The starting design is a 91-residue helical minibinder that lays its first helix and the following loop against a bacterial RelE/StbE family addiction module toxin, with helices 2 and 4 adding contacts.

Target sequence: MKIVFSEKAEKQFLKLDHPIQKQIQKFVKRLEQTKNPRETGKMLVGNLLGFWRYRVGDYRLICRIQDKELVIIVVEVGHRRKVYASR

Starting binder: GRRHRERAAYIFGELVDIAMDDGNTAEEVLAEARKTEREFRRLRVSSRAKREGYGLRRYITDAANQGTLNDPAIQAEFVRRYAALVAALRQ

Predicted complex (target, then binder):
Amino acid sequence: MKIVFSEKAEKQFLKLDHPIQKQIQKFVKRLEQTKNPRETGKMLVGNLLGFWRYRVGDYRLICRIQDKELVIIVVEVGHRRKVYASR
Amino acid sequence: GRRHRERAAYIFGELVDIAMDDGNTAEEVLAEARKTEREFRRLRVSSRAKREGYGLRRYITDAANQGTLNDPAIQAEFVRRYAALVAALRQ
Repeated sequence: MKIVFSEKAEKQFLKLDHPIQKQIQKFVKRLEQTKNPRETGKMLVGNLLGFWRYRVGDYRLICRIQDKELVIIVVEVGHRRKVYASR
Repeated sequence: GRRHRERAAYIFGELVDIAMDDGNTAEEVLAEARKTEREFRRLRVSSRAKREGYGLRRYITDAANQGTLNDPAIQAEFVRRYAALVAALRQ
């Protein structure tokens, strides 16, 4: 699977502390090698219905999985306490 | 109004996704549930939607207090109850 960050997610990622960036990059490399992108993570059921969520420590990657294109688009990156909150 | 129904669906959607994230503590879920209920009380929605929303909030807080938030059957019921609330809001 090819992993692509949206412009918003890339900005969110770049604001993270370097150790967290490294953890996410390691996870993304592992995710790129998977045969089943839904083997880990969870489908969101509330406001983000239809999105897939991966967990990296206290951080979450909110994704759209495009099966036909073999692409995972990371649309948001955030801390577990903030990523679901209303703005 | 339409704005109140959309807001109700939104705040309960946040609560459900928070409750189903096993990284969050019971205390965090309880705090979010209280915040959700305070706002929901001020929203003008049908009597059926009020019953569904208060029922869902209570089911989540009961699970938090009982330590069952991460039980798959309990989480499936969060999803079912959220869908019932959304359906009631669309009346």

The binder meets a target loop running from Lys42 to Leu48, the target's strand residues Arg53, Arg55 and Arg60, and its C-terminal stretch from Arg80 onward. All structures and binding effects here are computed, not measured. Each trial alters the parent sequence, meaning the best binder so far, and substitutions always refer to the binder.

## Trial 1: Arg7

Binder Arg7, in helix 1, has no lasting contact with the target. What does p.Arg7Lys do?

It is predicted to be tolerated, and the parent sequence stays. Lysine finds no stable partner either, so the choice between these positive side chains seems unimportant.

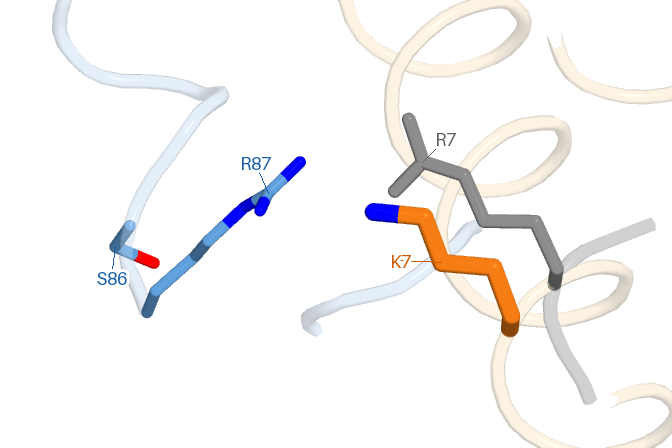
The p.Arg7Lys site, with the old side chain gray, the new one orange, and target Ser86 and Arg87 blue. These views use one predicted model apiece and draw its polar contacts as dashes; the text counts only contacts that most of the models share.

## Trial 2: Asp17

In helix 1, binder Asp17 hydrogen-bonds to the backbone of target Val45, Gly46 and Asn47 and rests against target Tyr84. How does p.Asp17Ala fare?

The substitution is predicted to be damaging and is dropped. No reliable bound arrangement emerges, plausibly because a methyl group cannot hydrogen-bond to the target loop.

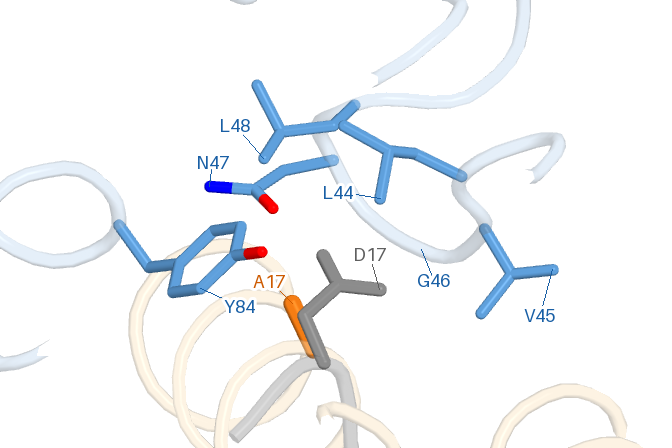
The p.Asp17Ala site with target Leu44 to Leu48 and Tyr84.

## Trial 3: Asp17

What if p.Asp17Trp puts an aromatic side chain where aspartate meets that same target backbone and Tyr84?

This is predicted to be damaging, so aspartate stays. The binder cannot be placed with confidence; tryptophan is probably too bulky to sit so close to the loop.

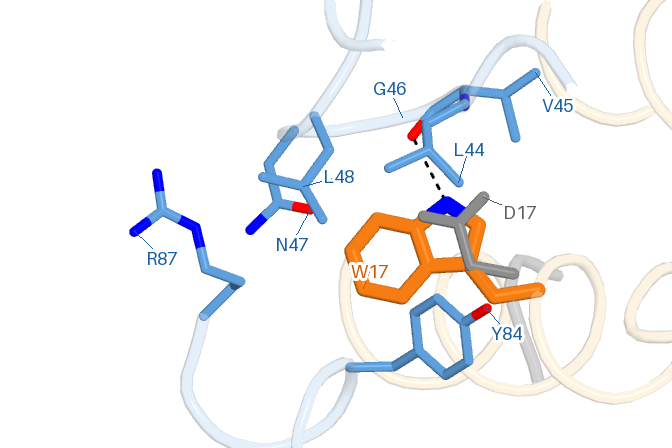
The p.Asp17Trp site with target Leu44 to Leu48, Tyr84 and Arg87.

## Trial 4: Asp21

Binder loop residue Asp21 forms salt bridges with target Arg53 and Arg60, and both hydrogen-bonds to and leans on target Tyr84. What follows from p.Asp21Ala?

A damaging effect is predicted, and the parent sequence stands. The variant has no dependable placement, suggesting that the carboxylate helps anchor the binder to the target's strands.

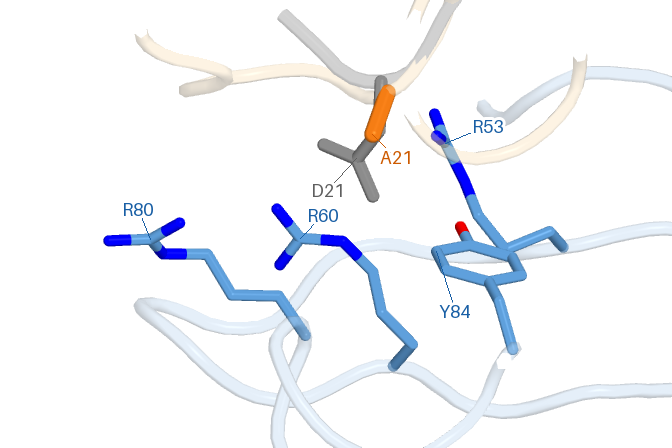
The p.Asp21Ala variant laid onto the earlier design's pose, with target Arg53, Arg60, Arg80 and Tyr84.

## Trial 5: Ala9

Binder Ala9, in helix 1, only grazes target Asn47. Does p.Ala9Leu make a difference?

Leucine is predicted to be tolerated, with no real change, and is not kept. It too merely brushes Asn47, so its extra nonpolar surface apparently finds nothing to cover.

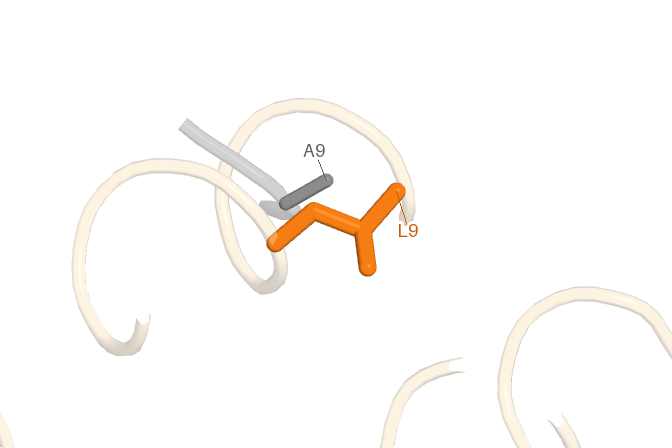
The p.Ala9Leu site, with no target residue near enough to draw.

## Trial 6: Met20

Binder Met20, in helix 1, lies against target Val45, while its backbone hydrogen-bonds to target Lys42. What is the effect of p.Met20Gln?

The prediction is that it is tolerated, leaving the parent sequence unchanged. The Val45 contact disappears, but the backbone bond, which needs no particular side chain, survives. Methionine's packing seems to contribute little.

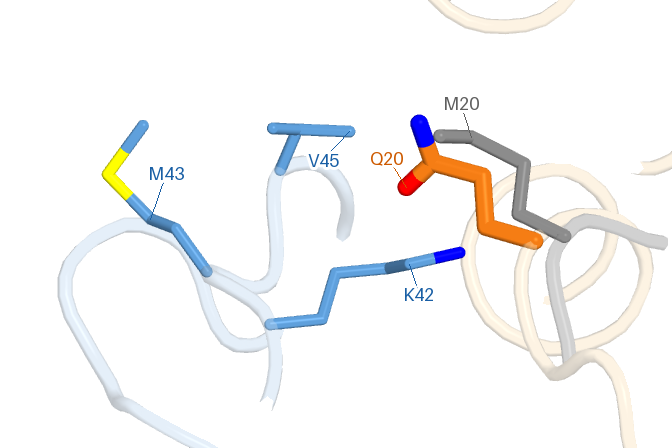
The p.Met20Gln site with target Lys42, Met43 and Val45.

## Trial 7: Glu14

Binder Glu14, in helix 1, sits against target Tyr84 and Ala85. How does p.Glu14Val compare?

Valine is predicted to be advantageous and enters the parent sequence. It touches the same residues. An aromatic ring and a methyl group probably suit a compact nonpolar neighbor better than a carboxylate with no salt bridge.

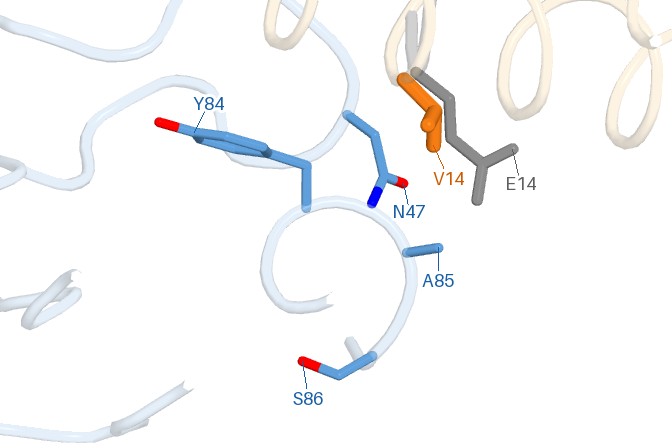
The p.Glu14Val site with target Asn47, Tyr84, Ala85 and Ser86.

## Trial 8: Glu28

From helix 2, binder Glu28 forms a salt bridge with target Arg80 and lies along target Arg81. What happens with p.Glu28Gly?

It is predicted to be damaging and is discarded. Glycine holds no target contact. Binder Asp22 gains a salt bridge to target Arg53, but binder Val14, Asp17 and Asn24 lose their links to target Tyr84, Val45 and Arg80, respectively. Losing the charge, perhaps with a loosened helix, seems to shift the wider interface.

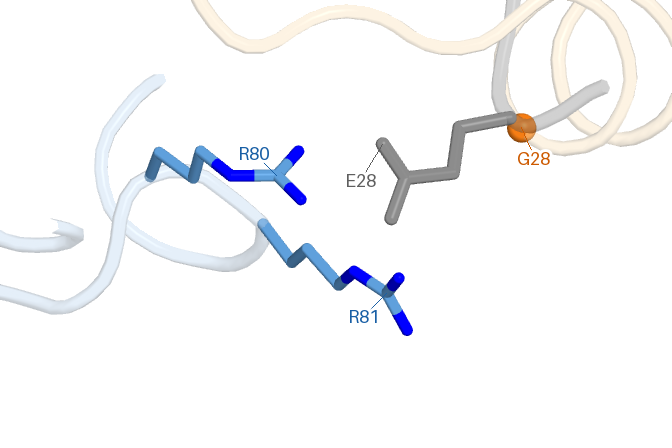
The p.Glu28Gly site with target Arg80 and Arg81.

## Trial 9: Val14

Binder Val14 touches target Tyr84 and Ala85. What comes of enlarging it with p.Val14Trp?

The larger residue is predicted to be damaging, and valine remains. Tryptophan reaches target Asn47, Leu48, Tyr84 and Arg87, and binder Tyr10 gains a backbone hydrogen bond to target Asn47. However, the Ala85 contact goes, as does binder Glu28's packing against target Arg81. The ring may touch more while seating the binder less well.

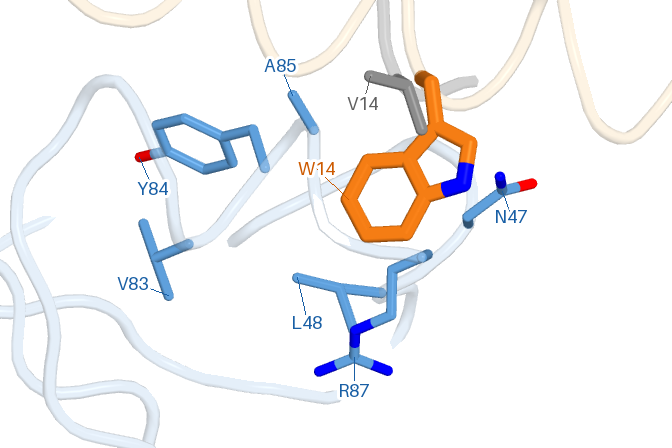
The p.Val14Trp site with target Asn47, Leu48, Tyr84, Ala85 and Arg87.

## Trial 10: Tyr10

Binder Tyr10, in helix 1, now rests on target Asn47 and Arg87. How does the design respond to p.Tyr10Ser?

Serine is predicted to be tolerated but is not adopted. It only skims Asn47, which suggests that the ring's contacts are dispensable.

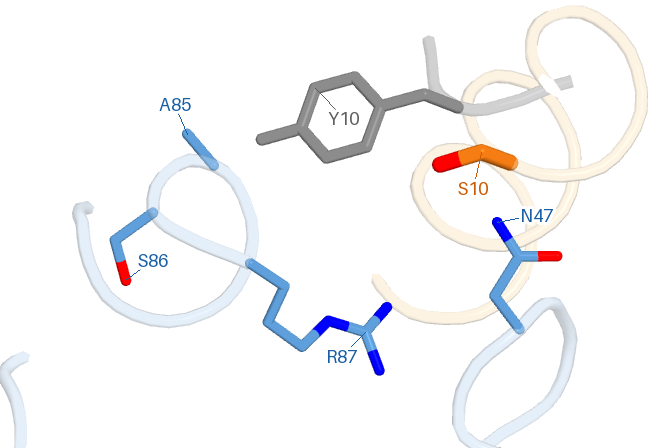
The p.Tyr10Ser site with target Asn47, Ala85, Ser86 and Arg87.

## Trial 11: Asp17

Binder Asp17 now contacts target Leu44, Gly46 and Tyr84 and hydrogen-bonds to the backbone of target Val45 and Gly46. What does p.Asp17Trp do with binder Val14 present?

Here it is predicted to be severely damaging, and it is rejected. Again no trustworthy complex forms, consistent with a confined site that needs a small hydrogen-bonding group.

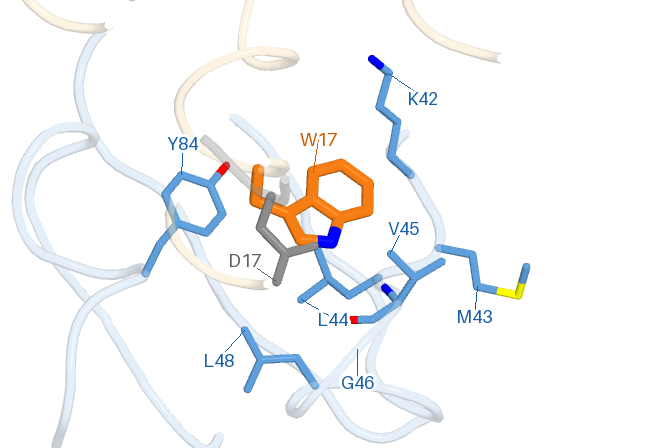
The p.Asp17Trp site with target Lys42 to Gly46, Leu48 and Tyr84.

## Trial 12: Asp17

With binder Asp17 still between the target's loop backbone and Tyr84, what does p.Asp17Asn bring?

The amide is predicted to be advantageous and is carried forward. Asparagine keeps the packing with target Leu44 and Tyr84 and the bond to the Val45 backbone, though not the Gly46 contacts. Binder Val16 replaces binder Met20 against target Val45. Unlike alanine or tryptophan, asparagine preserves both size and polar character, and it is probably easier to bury than charged aspartate.

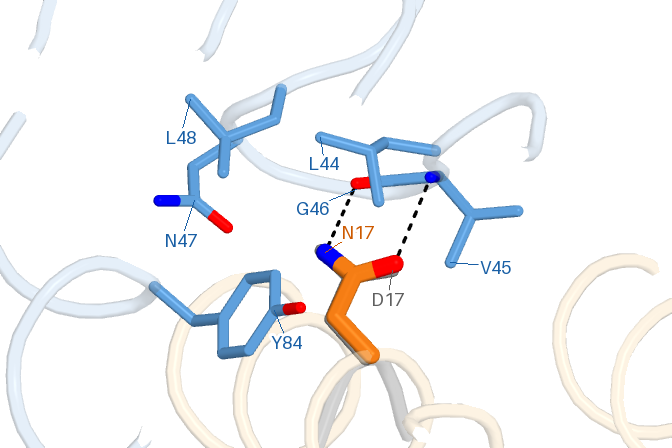
The p.Asp17Asn site with target Leu44 to Leu48 and Tyr84.

## Trial 13: Thr61

Binder Thr61, in helix 3, makes no persistent target contact. Does p.Thr61Val matter?

It is predicted to be tolerated, with essentially no effect, so threonine stays. Valine is similar in shape and likewise appears to lie outside the interface.

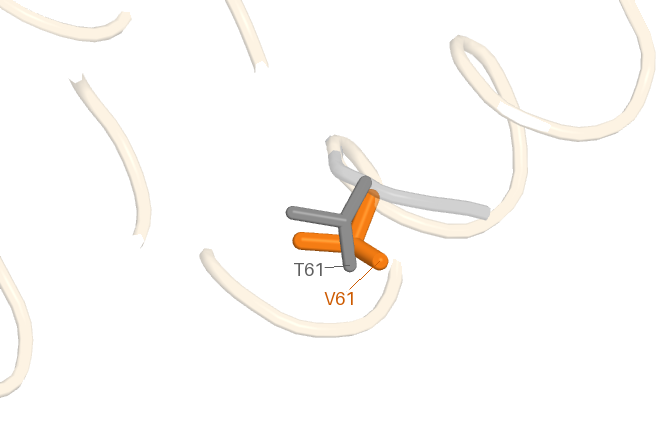
The p.Thr61Val site, with no target residue within drawing range.

## Trial 14: Glu28

Binder Glu28 now forms salt bridges with target Arg80 and Arg81 and rests against the latter. What results from p.Glu28Gln?

This amide is predicted to be damaging and is set aside. Only a hydrogen bond to Arg80 remains. Since glutamine keeps the length that glycine lacked, negative charge is the likely requirement.

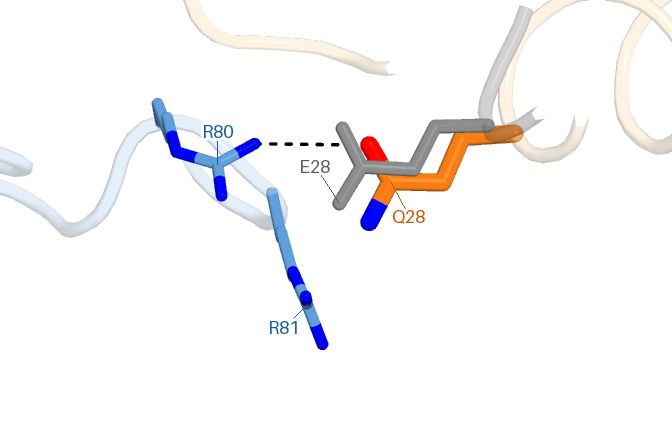
The p.Glu28Gln site with target Arg80 and Arg81.

## Trial 15: Asn24

Binder loop residue Asn24 hydrogen-bonds to target Arg80. How does p.Asn24Phe turn out?

An advantageous effect is predicted, and phenylalanine joins the parent sequence. Its ring lies against target Arg80 and Tyr84, while binder Val14 loses touch with target Ala85 and binder Met20 loses its backbone bond to target Lys42. Aromatic rings pair well with arginine and tyrosine, which may outweigh those losses.

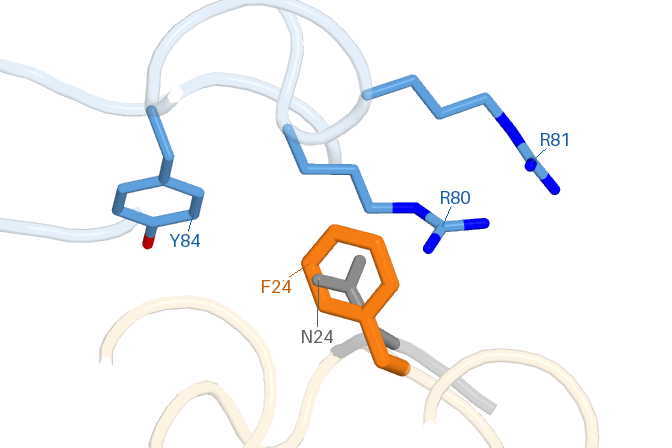
The p.Asn24Phe site with target Arg80, Arg81 and Tyr84.

## Trial 16: Asp21

Binder Asp21 still pairs with target Arg53 and Arg60 and hydrogen-bonds to target Tyr84. What about p.Asp21Leu?

Leucine is predicted to be strongly damaging and is not retained. As with alanine, the binder's position becomes uncertain. Leucine roughly matches aspartate's shape, so the missing carboxylate is the probable cause.

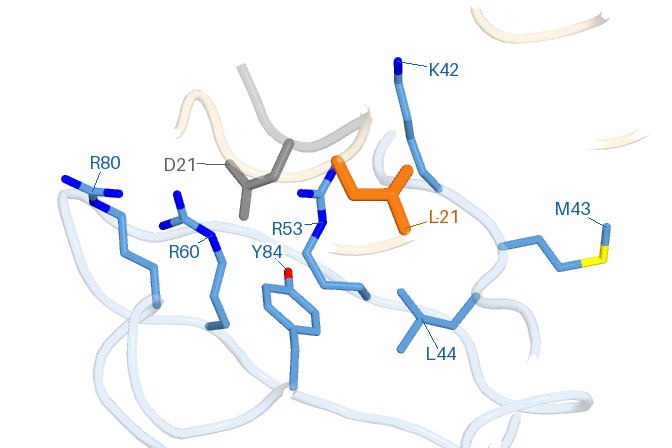
The p.Asp21Leu site with target residues including Arg53, Arg60, Arg80 and Tyr84.

## Trial 17: Val14

Binder Val14 currently leans on target Tyr84. Where does p.Val14Ser lead?

The substitution is predicted to be damaging, so valine is kept. Serine hydrogen-bonds to the Tyr84 backbone, apparently a poor exchange for nonpolar packing. Taken with glutamate and tryptophan, this points to a site suited to a modest hydrophobic residue.

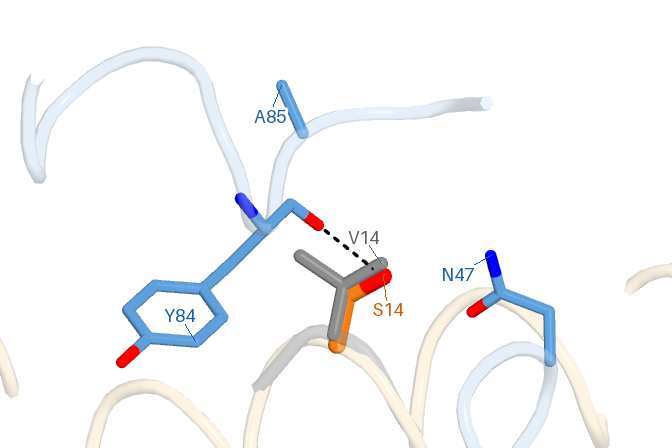
The p.Val14Ser site with target Asn47, Tyr84 and Ala85.

## Trial 18: Met20

Binder Met20 now makes only glancing contact with target Lys42, Met43 and Arg53. What does p.Met20Gln do in this setting?

This time it is predicted to be advantageous, and it is adopted. Glutamine lies along target Lys42 and hydrogen-bonds to the target Met43 backbone. Binder Val14 regains target Ala85, and target Arg55 switches its salt bridge from binder Asp22 to Asp21. The substitutions kept since trial 6 may have positioned glutamine to reach the backbone, though none can be singled out.

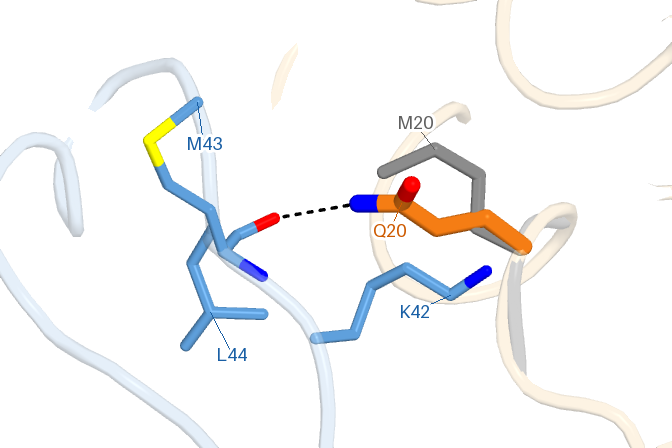
The p.Met20Gln site with target Lys42, Met43 and Leu44.

## Trial 19: Asp22

Binder loop residue Asp22 now just brushes target Arg55. What is the outcome of p.Asp22Trp?

It is predicted to be severely damaging, and aspartate stays. Tryptophan settles against Arg55, while binder Asp21 loses its salt bridge to that arginine and binder Val14 loses target Ala85. Added bulk and lost charge may both disturb the neighboring charge pairs.

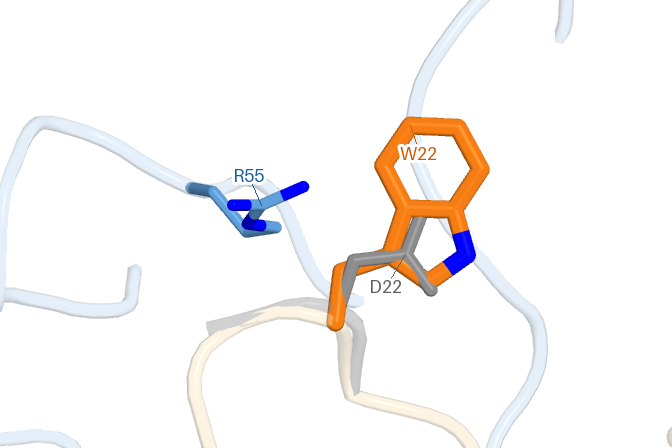
The p.Asp22Trp site with target Arg55.

## What this target wants

The best design overall carries p.Glu14Val + p.Asp17Asn + p.Met20Gln + p.Asn24Phe. It is predicted to bind far better than the starting design, and its interface is modelled with confidence.

Final binder: GRRHRERAAYIFGVLVNIAQDDGFTAEEVLAEARKTEREFRRLRVSSRAKREGYGLRRYITDAANQGTLNDPAIQAEFVRRYAALVAALRQ

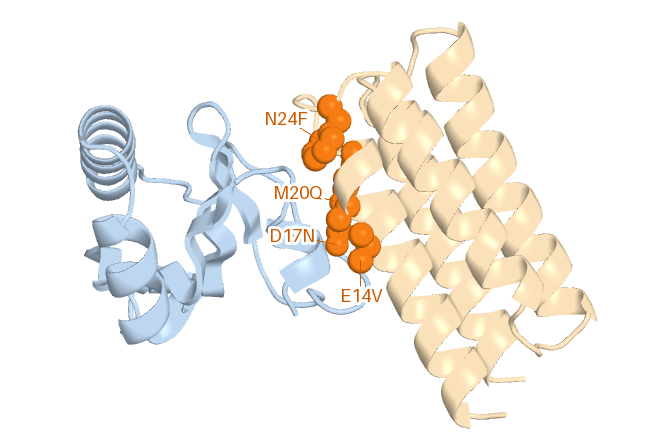
The whole final complex, with the target pale blue, the binder pale orange and the side chains that differ from the start as orange spheres.

The predictions favor negative charge where it pairs directly with arginines: binder Asp21 with target Arg53, Arg55 and Arg60, and binder Glu28 with target Arg80 and Arg81. Against the target's loop backbone they favor neutral amides, with binder Asn17 reaching target Val45 and, in the later background, binder Gln20 reaching target Met43. Around target Tyr84 they favor nonpolar packing, from a compact valine at binder position 14 and an aromatic ring at 24. Binder Ile18, Gln75, Val79 and Tyr82 also contact the target, but their preferences are untested.

The same predictions argue against removing the charge at binder positions 21 or 28, placing tryptophan at 14, 17 or 22, or shrinking to serine at 14 or alanine at 17. The substitutions tried at 7, 9, 10 and 61 make little computed difference. A tolerated substitution within the interface can still merit another trial once its neighbors have changed.